The target is ribosome modulation factor from Alloalcanivorax.

Target sequence: MFEPTFEPTRDPFEKAYNRGCMWGMAGGGVGQCPYLDEALAEWWVQGWEAGAAAWRDRREPATSRDV

Starting binder: NHLSPKERRDRRYMREFMRIAREVRRAMRRIVGVDVSEEDVYDFFKDLVSMSEEDLRRVARKLKEAFGSEGEAFVKMLELAIEVKRAQ

This is the structural model for those sequences.
Amino acid sequence: MFEPTFEPTRDPFEKAYNRGCMWGMAGGGVGQCPYLDEALAEWWVQGWEAGAAAWRDRREPATSRDV
Amino acid sequence: NHLSPKERRDRRYMREFMRIAREVRRAMRRIVGVDVSEEDVYDFFKDLVSMSEEDLRRVARKLKEAFGSEGEAFVKMLELAIEVKRAQ
């Protein structure tokens, strides 16, 4: 696989949040959290919830039950 | 010196990744309100490459169904992950 070099994300909690957010946005499961450290895992889960919320807003629109 | 076929393919994938990653970053900001870095997107991409091709295709279909054009950046990233897996 190609191996690029990028400017690193300096804040490890921001990185954890962003990783979780993209995973939740992609529909991935919360059980796939890669962090053993509880503080980082908490940030990852918060990110995951934000990304996953996009699915809930899109999957069941308000008009799905006609009046 | 000619680049090997592997080196040419890796450069092509890198260019494609960078293009799609910009789209993913825009989508994250628009849909979720989060500014992710290029490194963050690459780490996510590595997670995708570790998934089975079957799971990648299923997720891409669901993203299209749920998000339409707003999910396109993520679908492109999933499709690139499939290409990279096949080249490994």
């Amino acid at each position: 696989m190609f191996e690029p070099t990028f400017e690193p994300t300096r804040d490890p909690f921001e990185k954890a949040y962003n990783r979780g957010c993209m995973w939740g946005m992609a529909g991935g499961g919360v059980g796939q959290c890669p962090y053993l450290d509880e503080a980082l895992a908490e940030w990852w889960v918060q990110g995951w919830e934000a990304g996953a919320a996009a699915w809930r807003d899109r999957r069941e629109p308000a008009t799905s039950r006609d009046v | 010196n000619h680049l090997s076929p592997k080196e040419r393919r890796d450069r092509r994938y890198m260019r494609e990744f960078m293009r799609i990653a910009r789209e993913v970053r825009r989508a994250m900001r628009r849909i979720v309100g989060v500014d992710v870095s290029e490194e963050d997107v690459y780490d996510f991409f590595k997670d995708l490459v570790s998934m089975s091709e079957e799971d990648l295709r299923r997720v891409a279909r669901k993203l299209k169904e749920a998000f339409g054009s707003e999910g396109e950046a993520f679908v492109k990233m999933l499709e690139l992950a499939i290409e990279v897996k096949r080249a490994q």

All structures and binding outcomes here are computed predictions, not measurements.

## Candidate 1

In the starting binder, Met14 touches target Phe2, Pro4 and Phe6, and Asp43 forms a salt bridge with target Lys15. Val59 grazes target Ala26, and Ala66 target Trp55 and Arg58. What does Met14Glu + Asp43Asn + Val59Trp + Ala66Ser do?

Prediction: Predicted binding is stronger, and this becomes the current lead. Trp59 reaches target Trp23, Ala26, Gly27 and Gly28, hydrogen-bonding to Ala26's backbone, while Ser66 meets target Arg59. These gains may outweigh the lost salt bridge and reduced Phe6 contact, but no edit is isolated.

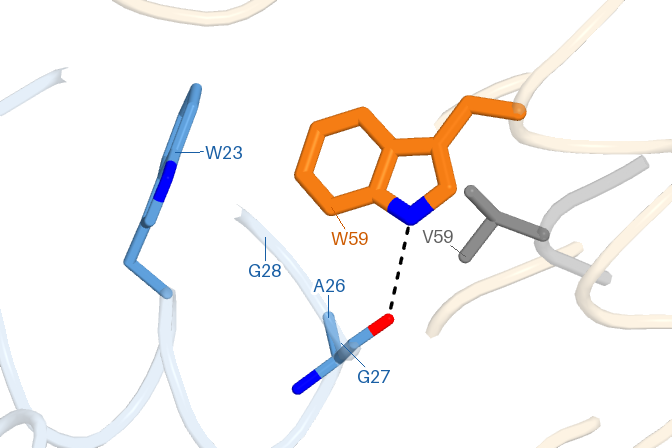
Val59Trp beside target Trp23, Ala26, Gly27 and Gly28, with the old side chain gray, the new orange and the target residues blue. Throughout, dashed lines are the polar contacts of just the one model drawn; the discussion ignores those that don't recur across predictions.

## Candidate 2

Binder Asn43, in helix 2, skims target Lys15, and loop residue Met51 rests against target Trp23. How does Asn43Asp + Met51Leu fare?

Prediction: It is a better predicted binder, and both edits carry forward. Asp43 restores the salt bridge and touches target Arg19, while binder Leu48 joins Leu51 against Trp23. Either charge pairing or nonpolar contact could be responsible.

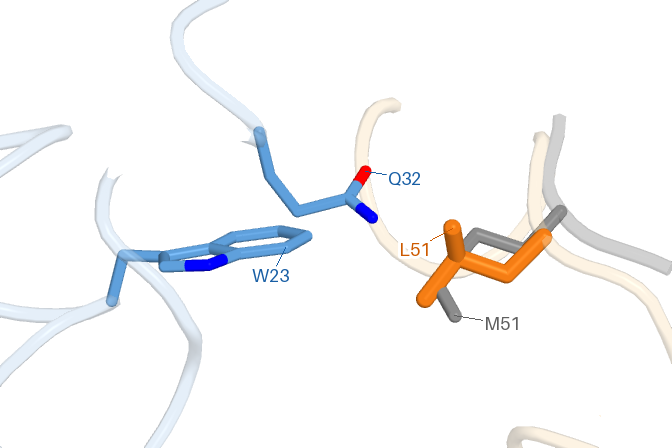
Met51Leu with target Trp23 and Gln32.

## Candidate 3

Val34, in a binder loop, brushes target Tyr17, Asn18 and Cys21. What follows from Val34Ala?

Prediction: Predicted binding is about the same, so the current lead stays. Ala34 grazes only Cys21, suggesting that valine's faint contacts contribute little.

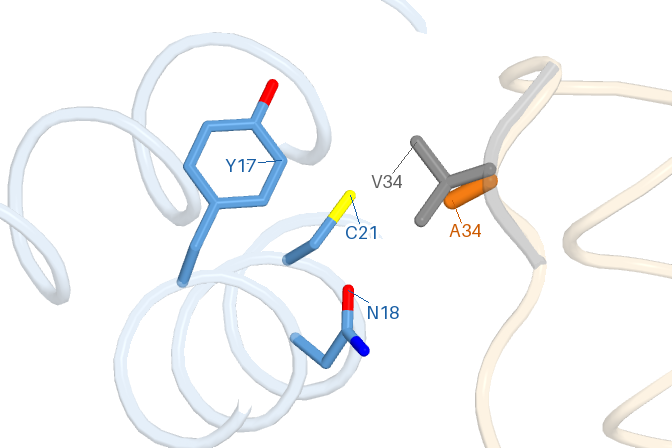
Val34Ala with target Tyr17, Asn18 and Cys21.

## Candidate 4

Leu48, in binder helix 2, lies against target Trp23. How does Leu48Met compare?

Prediction: It is a comparable predicted binder and is not kept. Met48 makes only slight contact with Trp23, which neighboring binder residues probably cover well enough.

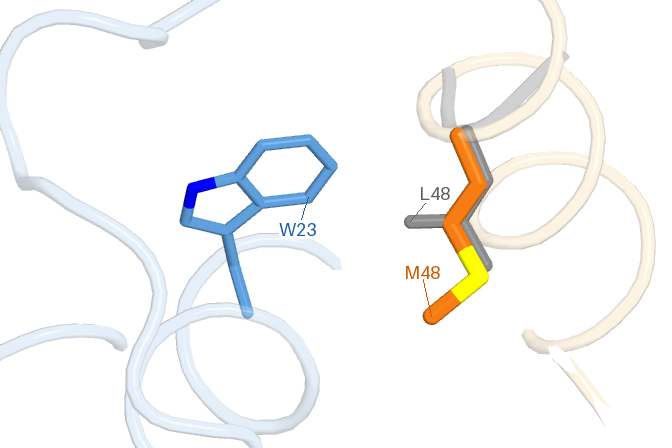
Leu48Met beside target Trp23.

## Candidate 5

Binder Val36 touches target Asn18 and Met22. Leu63 and Phe67 meet target Trp55, Phe67 also target Arg58, and Phe74 covers target Met22, Met25 and Ala26. What about Val36Met + Leu63Ser + Phe67Arg + Phe74Tyr?

Prediction: Predicted binding is far weaker, and the current lead stands. Met36 keeps its partners and Tyr74 loses Met22, while Ser63 has no steady contact and Arg67 only skims Trp55. Placing polar groups by that aromatic ring is a plausible cause, though the edits cannot be separated.

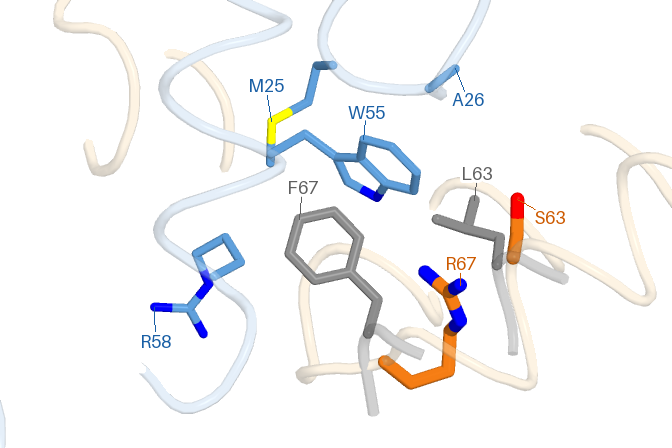
Leu63Ser + Phe67Arg with target Met25, Ala26, Trp55 and Arg58.

## Candidate 6

Binder Asp10 touches target Phe2. Tyr42, in helix 2, contacts target Met1, Phe2, Pro4 and Phe6 and hydrogen-bonds to Phe2's backbone. What is the effect of Asp10Glu + Tyr42Trp?

Prediction: This is a poorer predicted binder and is set aside. Trp42 adds target Glu3 but, lacking tyrosine's hydroxyl, loses the hydrogen bond. Glu10 only brushes Met1 and Phe2. Either edit may loosen the hold on Phe2.

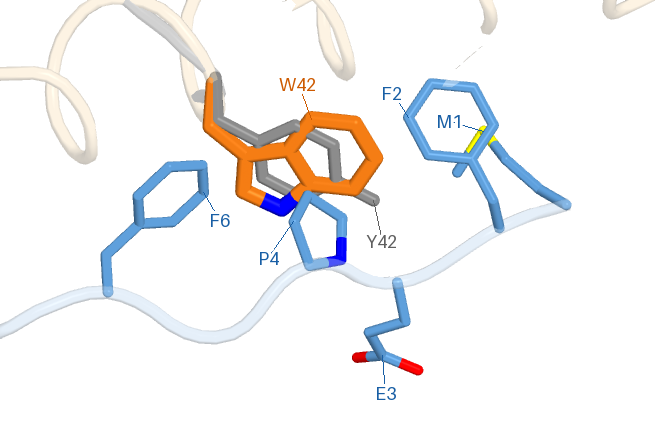
Tyr42Trp with target Met1, Phe2, Glu3, Pro4 and Phe6.

## Candidate 7

Binder Glu14 touches target Phe2 and Pro4, and Asp40 hydrogen-bonds to target Thr9 and Asn18. Phe45 meets target Met1 and Phe2, and Leu63 target Trp55. How does Glu14Met + Asp40Gln + Phe45Asp + Leu63Ala fare?

Prediction: Predicted binding is weaker, so none is kept. Met14 and Gln40 preserve their positions' contacts, but Asp45 and Ala63 make no steady ones. Lost nonpolar contact at those two sites is the likeliest explanation.

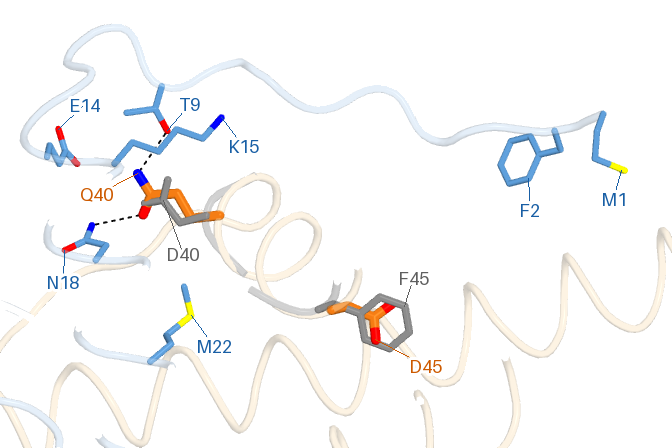
Asp40Gln + Phe45Asp with target Met1, Phe2, Thr9 and Asn18.

## Candidate 8

Binder Glu39 touches target Phe6 and Pro8, hydrogen-bonds to Thr9 and pairs with Lys15. Val36 meets target Asn18 and Met22, Tyr42 holds the target's N-terminal loop, and Glu70 pairs with target Arg58. What does Val36Leu + Glu39Gln + Tyr42Thr + Glu70Asn do?

Prediction: It is a far poorer predicted binder and is dropped. Leu36 keeps its partners and Asn70 still touches Arg58, but both salt bridges disappear. Gln39 merely grazes target Arg10, Thr42 has no steady contact, and binder helix 1 loses contacts with the N-terminal loop. The losses probably add up.

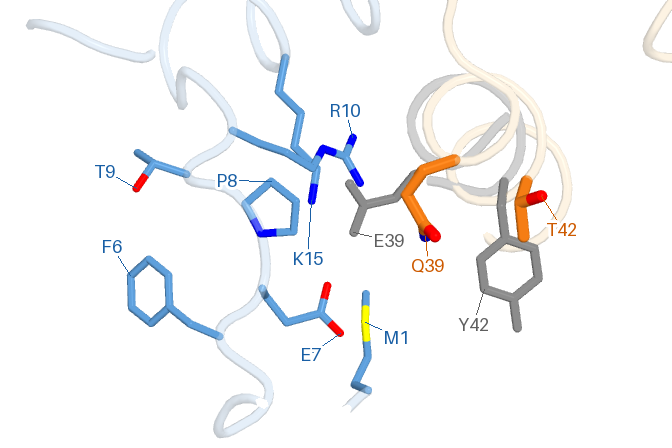
Glu39Gln + Tyr42Thr with target Met1, Phe6, Pro8, Thr9, Arg10 and Lys15.

## Candidate 9

Trp59, in binder helix 3, touches target Trp23, Ala26, Gly27 and Gly28 and hydrogen-bonds to Ala26's backbone. What happens with Trp59Leu?

Prediction: Predicted binding is stronger, making this the current lead. Leu59 touches only Gly27, but binder Phe44 and Leu63 now reach Ala26. The smaller side chain may let its neighbors settle closer.

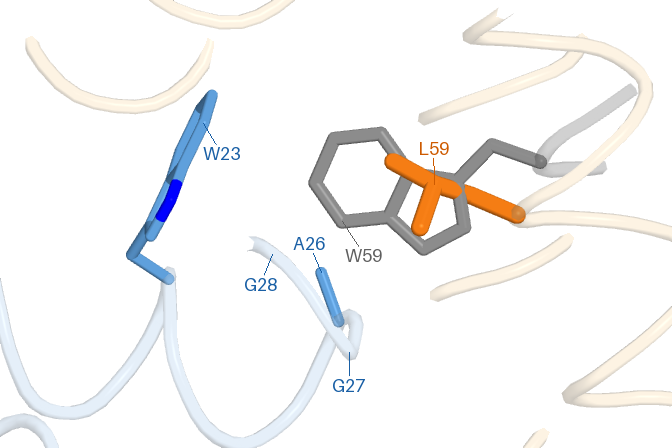
Trp59Leu with target Trp23, Ala26, Gly27 and Gly28.

## Candidate 10

Glu38, in binder helix 2, leans against target Phe6. How does Glu38Leu compare?

Prediction: Predicted binding hardly changes, and the current lead remains. Leu38 also touches Phe6, so a more hydrophobic side chain apparently adds little.

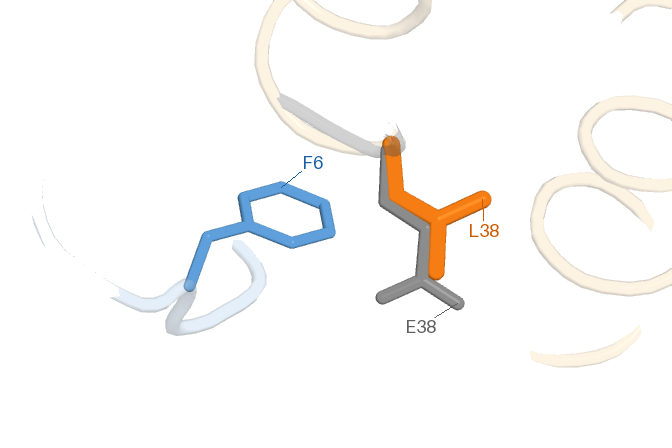
Glu38Leu beside target Phe6.

## Candidate 11

Binder Glu14 and Tyr42 contact the target's N-terminal loop, Ile31 touches target Met25 and Arg58, and Gln88 grazes target Met1. What about Glu14Leu + Ile31Met + Tyr42Arg + Gln88Leu?

Prediction: The result is a poorer predicted binder and is not adopted. Met31 adds target Trp55, but Leu14, Arg42 and Leu88 have no steady contacts. Binder Tyr13, Phe17 and Met18 also let go of the loop, and its release likely outweighs the gain.

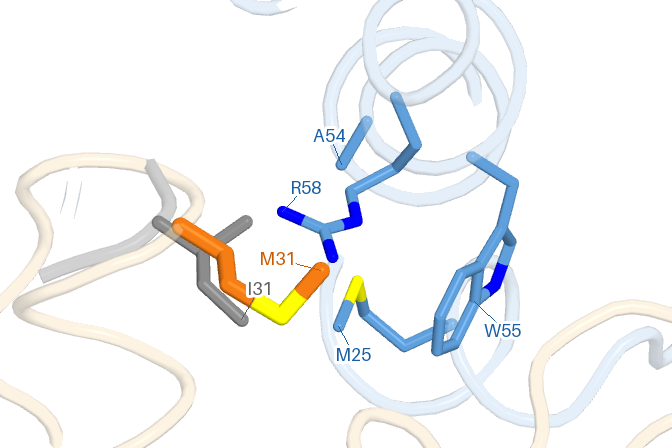
Ile31Met with target Met25, Ala54, Trp55 and Arg58.

## Candidate 12

Binder Glu38 sits against target Phe6 in the current lead. What does Glu38Asn do?

Prediction: Predicted binding is similar, so Glu38 stays. Asn38 keeps the contact, as leucine does, suggesting that charge matters little here.

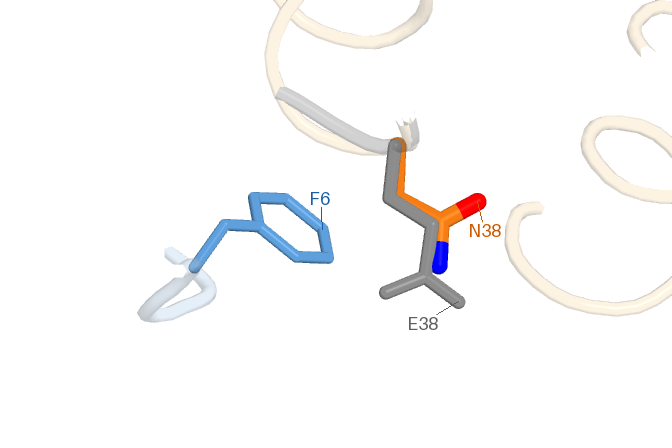
Glu38Asn beside target Phe6.

## Candidate 13

In the binder's loop before helix 2, Val36 touches target Asn18 and Met22, and Ser37 hydrogen-bonds to target Thr9. How does Val36Asn + Ser37Asn fare?

Prediction: It roughly matches the current lead in predicted binding and is not kept. Asn36 retains only Met22, and Asn37 just brushes Thr9. Binder Glu39 still bonds to Thr9, which may cushion the loss.

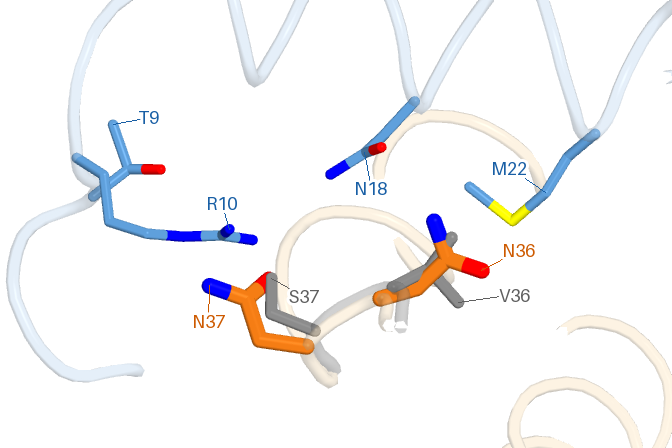
Val36Asn + Ser37Asn with target Thr9, Arg10, Asn18 and Met22.

## Candidate 14

Leu63, in binder helix 3, contacts target Ala26 and Trp55. What follows from Leu63Met?

Prediction: Predicted binding is essentially unchanged, and leucine stays. Met63 keeps both contacts, probably because it is similarly large and nonpolar.

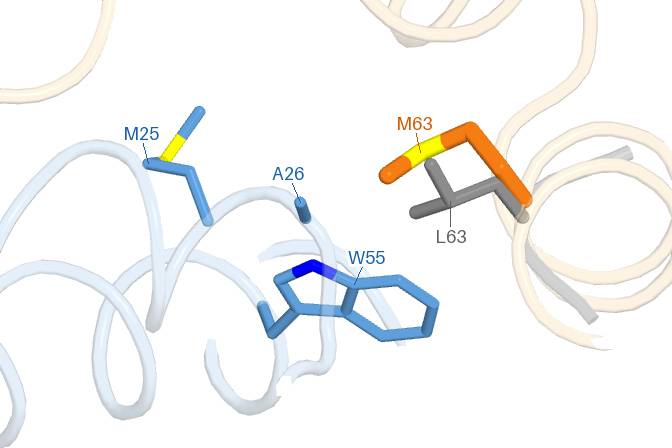
Leu63Met with target Met25, Ala26 and Trp55.

## Candidate 15

Phe17, in binder helix 1, rests against target Phe2. What is the effect of Phe17Leu?

Prediction: Predicted binding is far weaker, so Phe17 is retained. Leu17 has no steady target contact, binder Glu39 loses a hydrogen bond to target Thr9, and binder Asp47 leaves target Trp23. The aromatic ring's reach may help position the target's N-terminal loop.

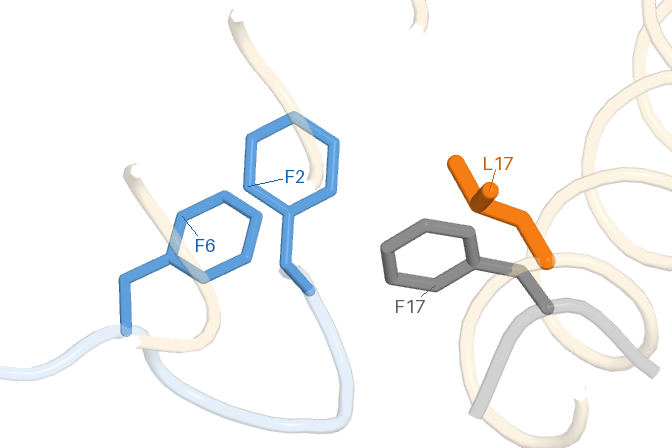
Phe17Leu with target Phe2 and Phe6.

## Candidate 16

Val32, in binder helix 1, touches target Cys21 and Met25, and Asp43 forms a salt bridge with target Lys15. How does Val32Ala + Asp43Leu compare?

Prediction: It is a better predicted binder and becomes the current lead. Ala32 only skims target Cys21, Met25 and Ala54, while binder Ile31 gains Ala54. Leu43 lies against target Lys15 and Arg19, perhaps using their hydrocarbon stems. The salt bridge appears dispensable, though neither edit can be credited alone.

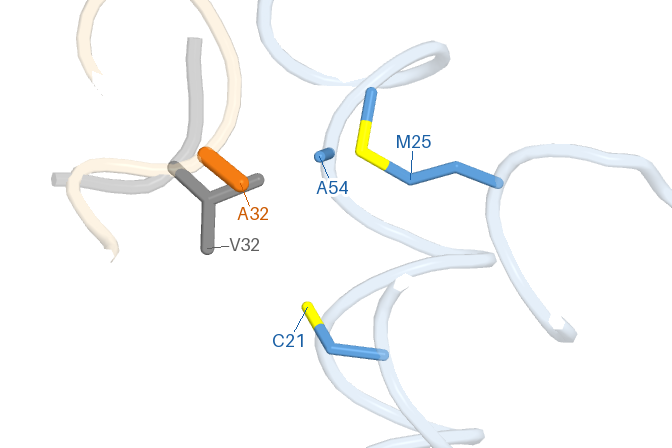
Val32Ala with target Cys21, Met25 and Ala54.

## What the predictions favor

Candidate 16 is the best overall, a far better predicted binder than the start, from which it differs by Met14Glu + Val32Ala + Asp43Leu + Met51Leu + Val59Leu + Ala66Ser.

Final binder: NHLSPKERRDRRYEREFMRIAREVRRAMRRIAGVDVSEEDVYLFFKDLVSLSEEDLRRLARKLKESFGSEGEAFVKMLELAIEVKRAQ

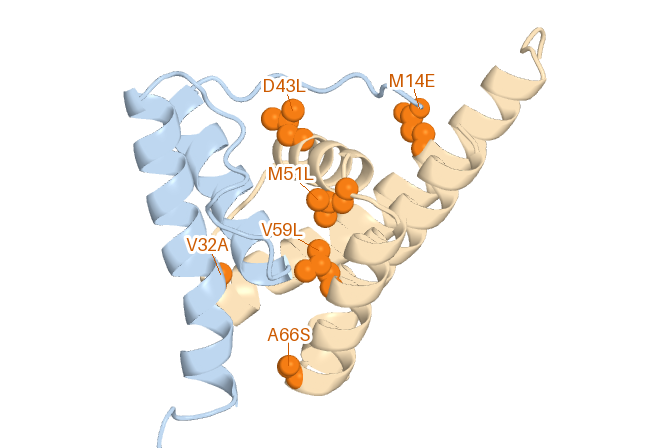
The final complex, with the target pale blue, the binder pale orange and side chains that differ from the start as orange spheres.

The predictions favor aromatic binder residues around the target's N-terminal loop, especially its Phe2. Phe17 has the clearest support, while the evidence for Tyr42 and Phe45 comes from combined edits. Against target Met22, Trp23, Met25, Ala26 and Trp55, the best design presents a nonpolar surface that includes Phe44, Leu51, Leu63, Phe67 and Phe74. Leucine is preferred to tryptophan at binder position 59.

Binder Glu39, Asp47 and Glu70 keep salt bridges to target Lys15, Arg19 and Arg58 respectively, although none is tested alone, and position 43 need not be charged. Binder positions 34, 36, 37, 38 and 48 tolerate some variation.

The predictions argue against shrinking binder Phe17 to leucine and, less directly, against replacing Tyr42, neutralizing Glu39 and Glu70, or putting small or polar side chains at 45, 63 and 67.